The target is VapC, a bacterial ribonuclease from the toxin-antitoxin family. The site is a mostly helical surface, where a patch of alanines, leucines and isoleucine is bordered by charged residues.

Target sequence: MRRVFLDTNVLLCAALQPDPRSDAARALLARGGVISVQVLNEFTAVARRKLRRPWPEVGRALAAIRTLCPAPQPLTLAVHDAALGLAETLGYTIDDALILASALEAGCDTLLSQDLQDGQMIEGRLTIRNPFAAP

Starting minibinder: GIEEILEEIRSEAEELIRQYEEAIERDDLERAGEVAKKAAKLIKRFEKVLAKLRANPKYGKFIFPVLMYLPHLRDILAEYRRRAREQ

Co-folded model of the target and the binder:
Amino acid sequence: MRRVFLDTNVLLCAALQPDPRSDAARALLARGGVISVQVLNEFTAVARRKLRRPWPEVGRALAAIRTLCPAPQPLTLAVHDAALGLAETLGYTIDDALILASALEAGCDTLLSQDLQDGQMIEGRLTIRNPFAAP
Amino acid sequence: GIEEILEEIRSEAEELIRQYEEAIERDDLERAGEVAKKAAKLIKRFEKVLAKLRANPKYGKFIFPVLMYLPHLRDILAEYRRRAREQ
């Protein structure tokens, strides 16, 4: 069983942004994967504040995402505490550290992200991959 | 083929959304009900197709753009039912 975590930017590429990578992002999202409440919150914030999408559109996009990626990982105190450690130790922002911590808690071996360092290994068990990197 | 089926679903969804909006603008609840019934049928058709399409990675990139219409169609059904109860 493969456990791949999808970062917020992959979902934004698939759902709301006209982007040359949208087809690839949509294919990844359709395969499904693990997401977290932090990812949904960040998606919502970007969709509303940066992309200025109306609430009904954001709600519908979130519903479609959750159809493909059911049972988002909850944002717990344990995840928060782990994220603080990652942020301090590795220099990530708290928002990025929450994504990493959620992926680790879910037992994912891969985190798909456009923005994080491609090829980085976290705690010896989670590899960050940029799914849009050219072959 | 499957791409044609998805395009038919997308096109019908867009038409139904537009027809519903026009019916509501005109306060034509009878017409809104006709459109809502068609939306309910389209939802069921898409749900059956979706399960088959996810099993085949060849079609993955085509799913999400069409899937976004499903929550919109469900919103239409919910709004129509609320308005009908107010009658």

All structures and outcomes here were computed, by predicting each complex and assessing its interface, and none was measured.

The binder initially engaged mainly through its third helix. Its F64 sat among target A14, A15, L29, A64, I65 and L68, flanked by binder I63 and L67, while binder P71, H72 and D75 met target R60. Each design was built on the reference, the best sequence up to that point.

## Design 1

Once I to V at position 63 and F to Y at position 64 were introduced, the predicted interaction strengthened, and this became the reference. V63 kept target A30 and added L68. Y64 held target A15, L29 and A64 but gave up A14, I65 and L68, and binder R54 lost its hydrogen bonds to the backbone of target T67 and L68. The contacts do not explain the gain, and neither edit was isolated.

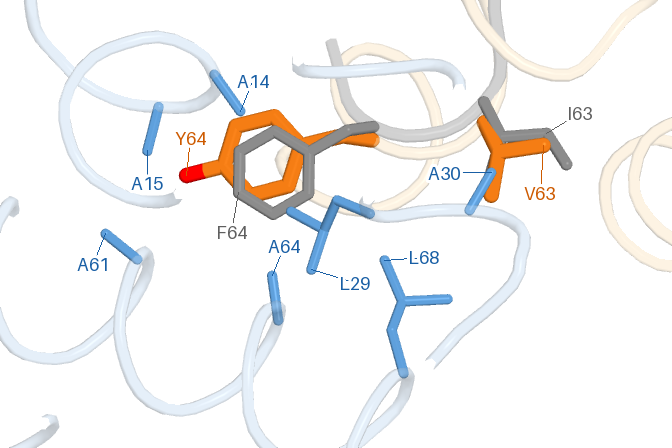
F to Y at 64 and I to V at 63 near target A15, L29, A30 and L68, with old side chains gray, new ones orange and target residues blue. Throughout, dashed lines are the polar contacts of just the one model drawn; the text counts only contacts that most of the models share.

## Design 2

With P to E at position 65, predicted binding was weaker than for the reference. The proline had packed against target R26. Glutamate might have paired with that arginine, but made no steady contact, and binder Y64 touching R26 instead evidently did not compensate.

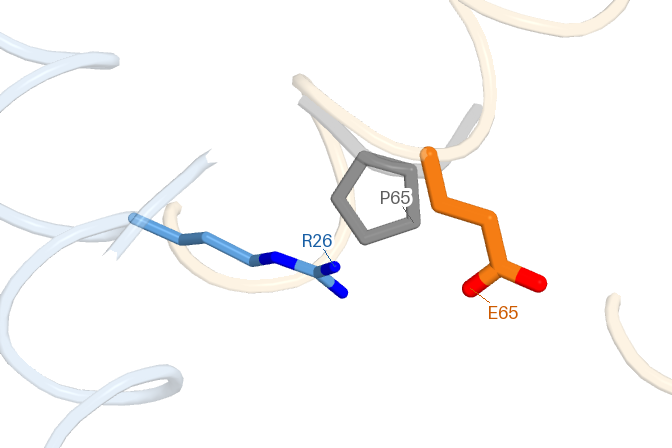
P to E at 65, with target R26.

## Design 3

Adding G to I at position 60 and Y to M at position 64 was predicted to make binding far weaker. No reliable pose emerged. Binder G60 had only grazed target R26, A27 and A30, so a branched side chain may have crowded that spot, though losing the ring at 64 could also have mattered.

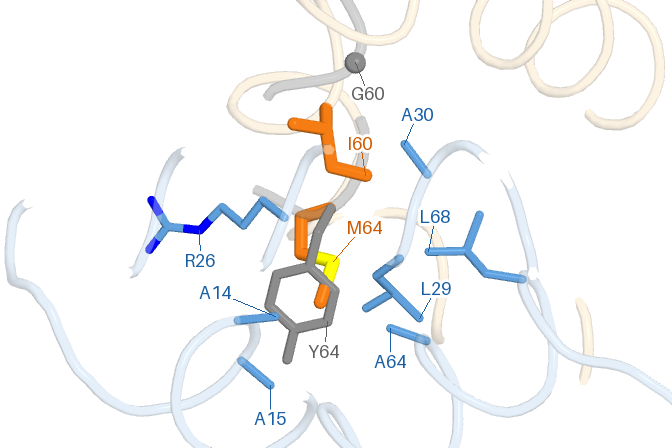
G to I at 60 and Y to M at 64, near target A15, R26, L29 and A30.

## Design 4

With V to A at position 63 and D to L at position 75, the modelled grip loosened sharply. The binder could not be placed with confidence. Alanine offers less surface to target A30 and L68, and leucine removes a negative charge near target R60; either could have been responsible.

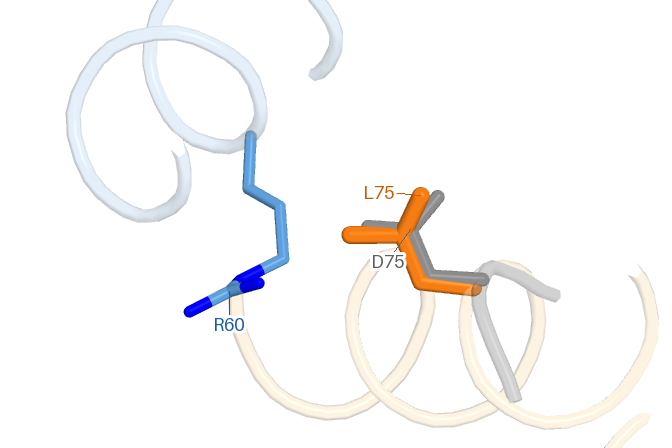
D to L at 75, overlaid on the reference pose, with target R60.

## Design 5

In simulations, the variant with G to L at position 60 and H to T at position 72 was predicted to bind far less favorably than the reference. Its pose was uncertain. Bulk at 60 was again a suspect, but threonine may also have been too short to replace the histidine's packing against target R60.

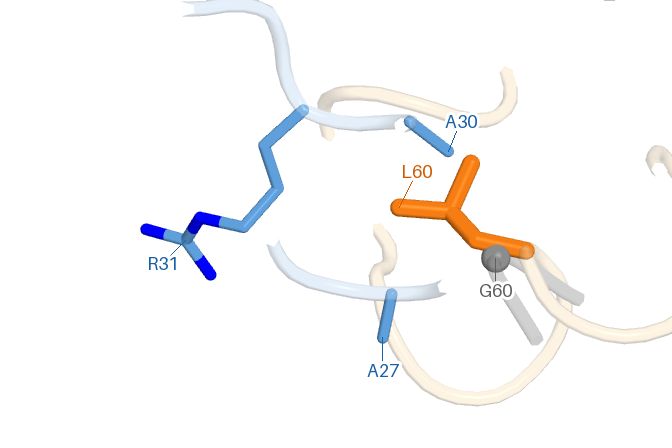
G to L at 60, with target A27, A30 and R31.

## Design 6

The predicted interaction suffered badly with L to D at position 67 and D to E at position 75. No dependable arrangement was found. Binder L67 had covered target A64, T67 and L68, where burying a carboxylate should be costly. That seems a likelier cause than lengthening the acid at 75, though the two were not separated.

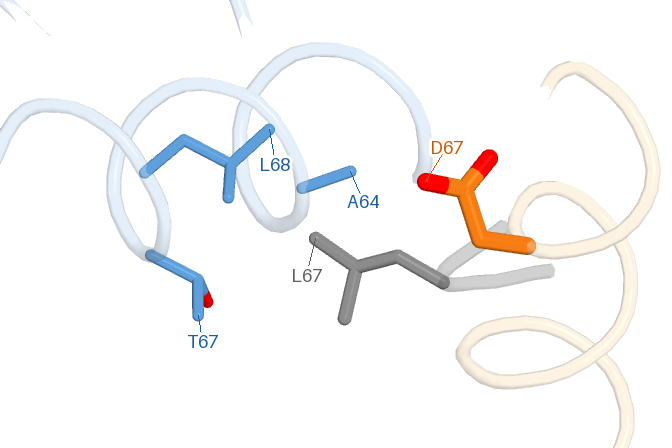
L to D at 67, overlaid on the reference pose, with target A64, T67 and L68.

## Design 7

Once Y to M at position 64 and L to R at position 67 were introduced, the computed interaction weakened greatly. The complex had no well-defined pose. Both residues had packed on the target's nonpolar patch, and a charge at 67 was plausibly unwelcome, but the methionine's share is unknown.

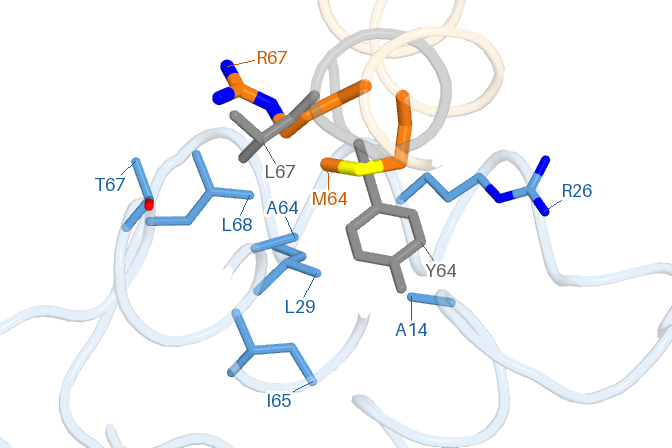
Y to M at 64 and L to R at 67, overlaid on the reference pose, near target L29, A64, T67 and L68.

## Design 8

Against the reference, R to M at position 54 with G to M at position 60 gave weaker predicted binding. The binder settled in a different pose. Binder R54, in the second helix, had brushed target T67 and L68, whereas M54 packed on R26 and A30, and M60 made no lasting contact. Every enlargement of G60 had accompanied a loss, though always alongside another edit.

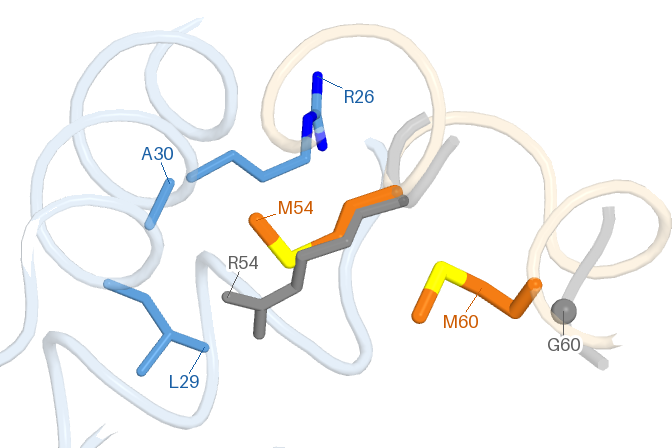
R to M at 54 and G to M at 60, with the old binder overlaid on the new pose, near target R26, L29 and A30.

## Design 9

Adding Y to H at position 64 was expected to make binding much weaker. No convincing pose remained. As a lone edit, it suggested that a ring is not enough: the smaller, more polar imidazole probably suits target A15, L29 and A64 poorly.

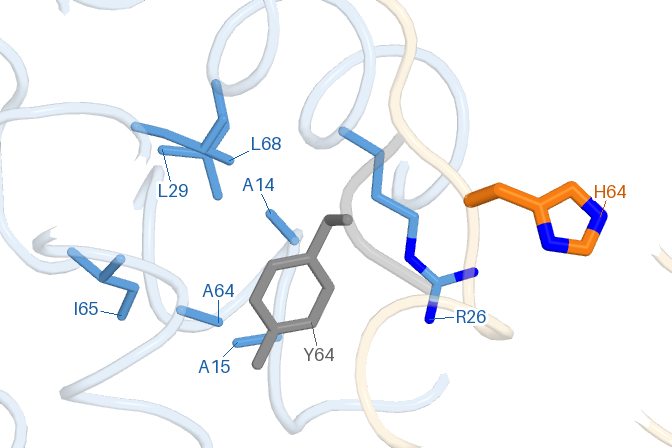
Y to H at 64, overlaid on the reference pose, near target A15, L29 and A64.

## Design 10

With K to R at position 52 and Y to F at position 64, the predicted grip neither tightened nor loosened appreciably, so the reference stayed. Neither residue at 52 steadily touched the target. F64 kept the tyrosine's contacts and added target A61 and I65, suggesting that the hydroxyl was dispensable.

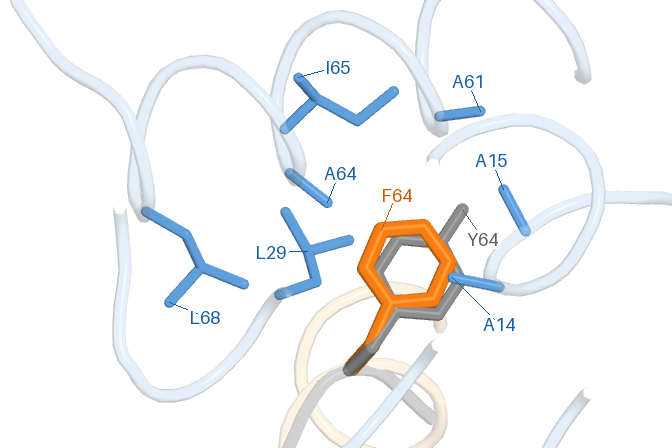
Y to F at 64, near target A15, L29, A61, A64 and I65.

## Design 11

In simulations, the variant with R to K at position 45 and V to I at position 63 was predicted to bind more favorably, and it became the reference. Position 45 made no steady contact before or after. The restored I63 touched target A30 but lost L68. Binder R54 formed hydrogen bonds to the backbone of target A30 and L68, and binder P71 gained target A64, while binder M68 left target R60 and A61. A subtle reseating may have helped, but neither edit can be credited alone.

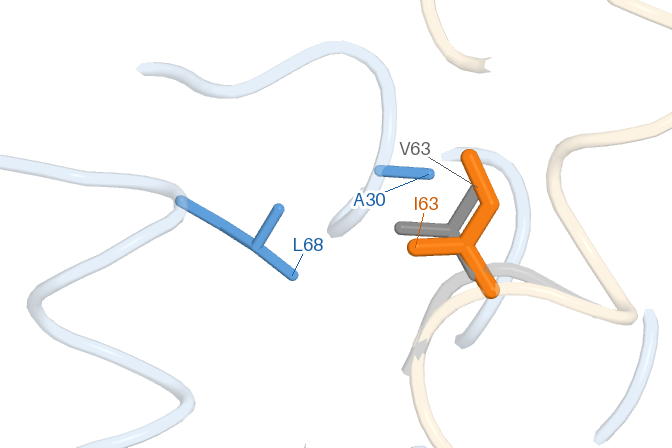
V to I at 63, with target A30 and L68.

## Design 12

The modelled interaction suffered severely with Y to T at position 64. The binder's placement became unreliable. Threonine is short and polar, and probably could not fill the space among target A15, L29 and A64.

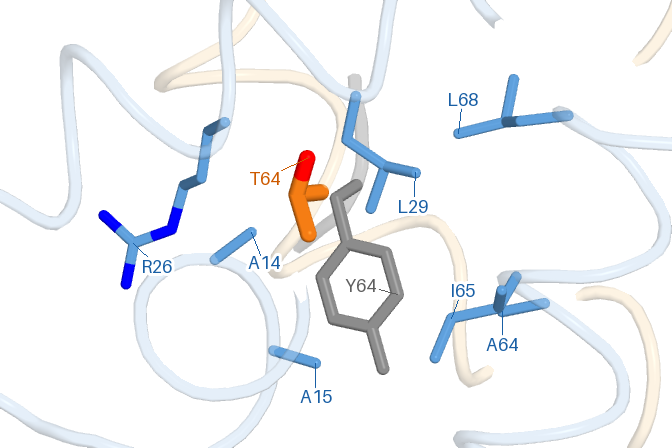
Y to T at 64, with target A15, L29, A64 and their neighbours.

## Design 13

Once P to E at position 71 was introduced, the predicted interaction strengthened greatly, giving a new reference. E71 kept the proline's packing on target R60 and A63 but lost A64. Binder I63 regained target L68 and binder M68 regained target R60 and A61, while binder R54 lost its backbone hydrogen bonds. Removing a proline may have relaxed the helix, and an acid should suit the neighbourhood of R60, although E71 formed no salt bridge.

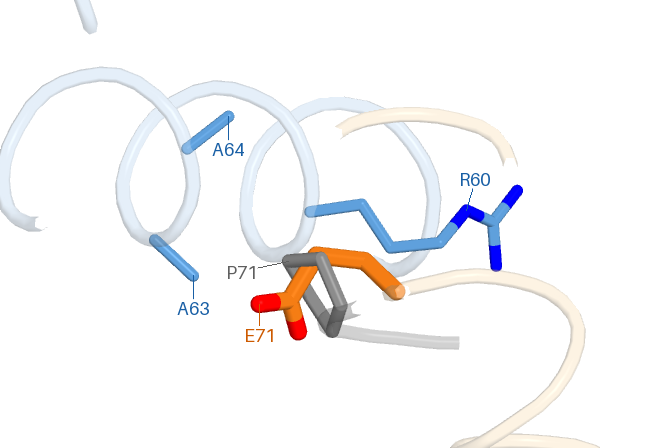
P to E at 71, with target R60, A63 and A64.

## Design 14

For Y to H at position 69, predicted binding was about equivalent to the reference, which was kept. Although this position is on the binding helix, neither side chain steadily touched the target, which probably explains the tolerance.

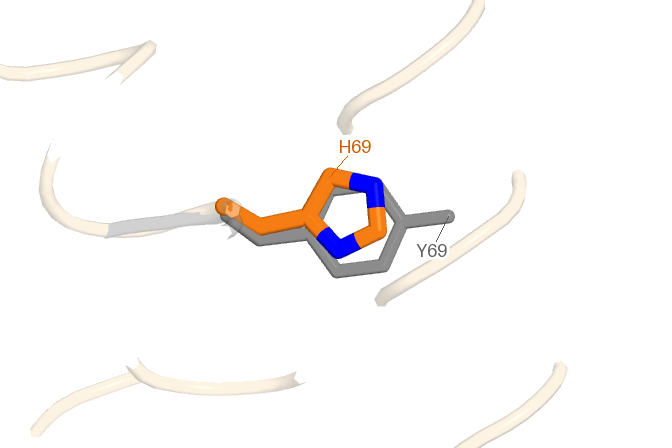
Y to H at 69, with no target residue near enough to draw.

## Design 15

Adding Y to R at position 64 and E to D at position 71 was predicted to make binding far weaker. No trustworthy pose was obtained. Arginine brought charge to the nonpolar patch, and aspartate shortened the reach toward target R60 and A63. Earlier polar replacements at 64 make the arginine a reasonable suspect.

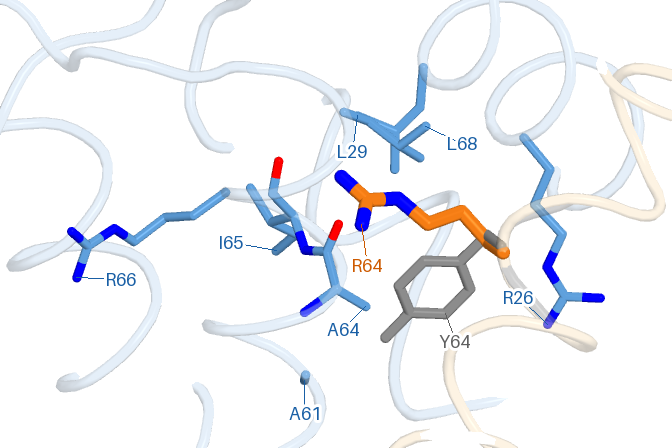
Y to R at 64, overlaid on the reference pose, near target L29, A61, A64 and L68.

## Design 16

With P to D at position 65 and H to D at position 72, the computed grip loosened markedly. Yet D65 made a salt bridge with target R26, and D72 with target R60, where the old residues had packed. Binder R54 also recovered its backbone hydrogen bonds, while binder I63 lost target L68 and binder D75 stopped packing on R60. Exposed salt bridges may not have repaid the lost packing, and aspartate is a poor helix former.

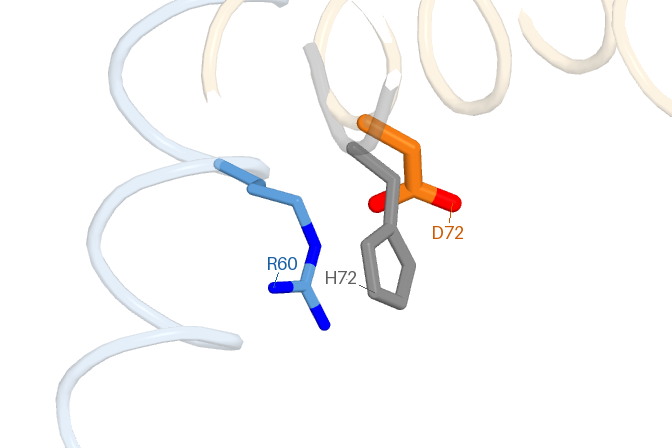
H to D at 72, with target R60.

## Design 17

In simulations, the variant with I to V at position 9 and Y to F at position 64 was predicted to bind about as favorably as the reference, and was not carried forward. Position 9, in the first helix, made no steady target contact. F64 again added target A61 and I65 without evident benefit.

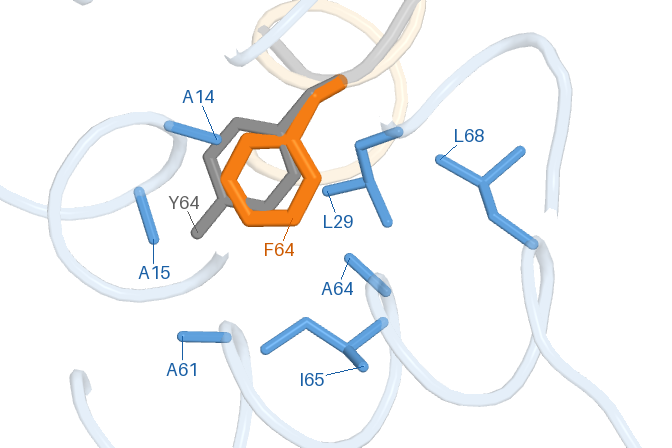
Y to F at 64, near target A15, L29, A61, A64 and I65.

## Design 18

The predicted interaction was essentially unaffected by Y to L at position 64, and the reference stood. L64 retained target A15, L29 and A64 and added A14 and L68, while binder M68 traded target R60 for A15. The position therefore seemed to need hydrophobic bulk, with or without a ring.

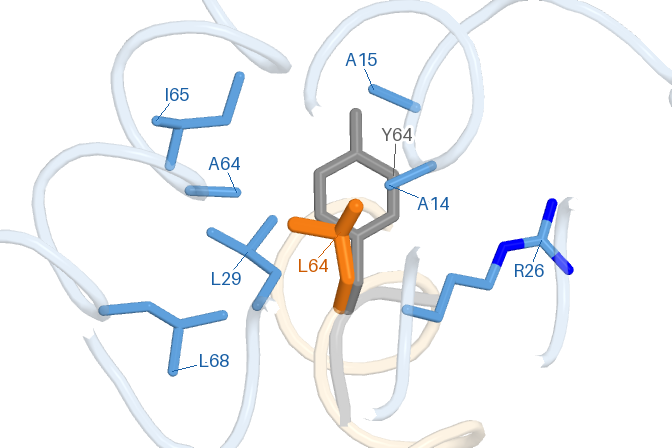
Y to L at 64, near target A14, A15, L29, A64 and L68.

## What the target wants

The best overall was design 13, predicted to bind far better than the start, with a confidently modelled interface. It carried R to K at position 45, F to Y at position 64 and P to E at position 71, with position 63 back to isoleucine.

Final sequence: GIEEILEEIRSEAEELIRQYEEAIERDDLERAGEVAKKAAKLIKKFEKVLAKLRANPKYGKFIYPVLMYLEHLRDILAEYRRRAREQ

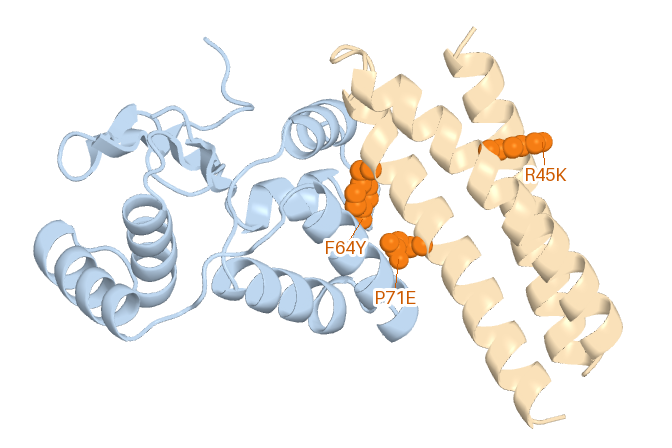
The final complex, with the target pale blue, the binder pale orange and side chains that differ from the start as orange spheres.

The predictions favor a hydrophobic centre on the binder's third helix: Y, F or L at 64 against target A15, L29 and A64, with I or V at 63, L at 67 and M at 68. At the edges, they favor E71, the clearest single gain, joining H72 and D75 around target R60, where D75 forms a salt bridge. On the other side, binder P65 packs on target R26 and binder K61 pairs with target D23.

The predictions argue against histidine or threonine at 64 and an acid at 65, even one that forms a salt bridge. Charge at 64 or 67, bulk at 60 and replacing H72 also look unfavorable, though these were only tried alongside other edits.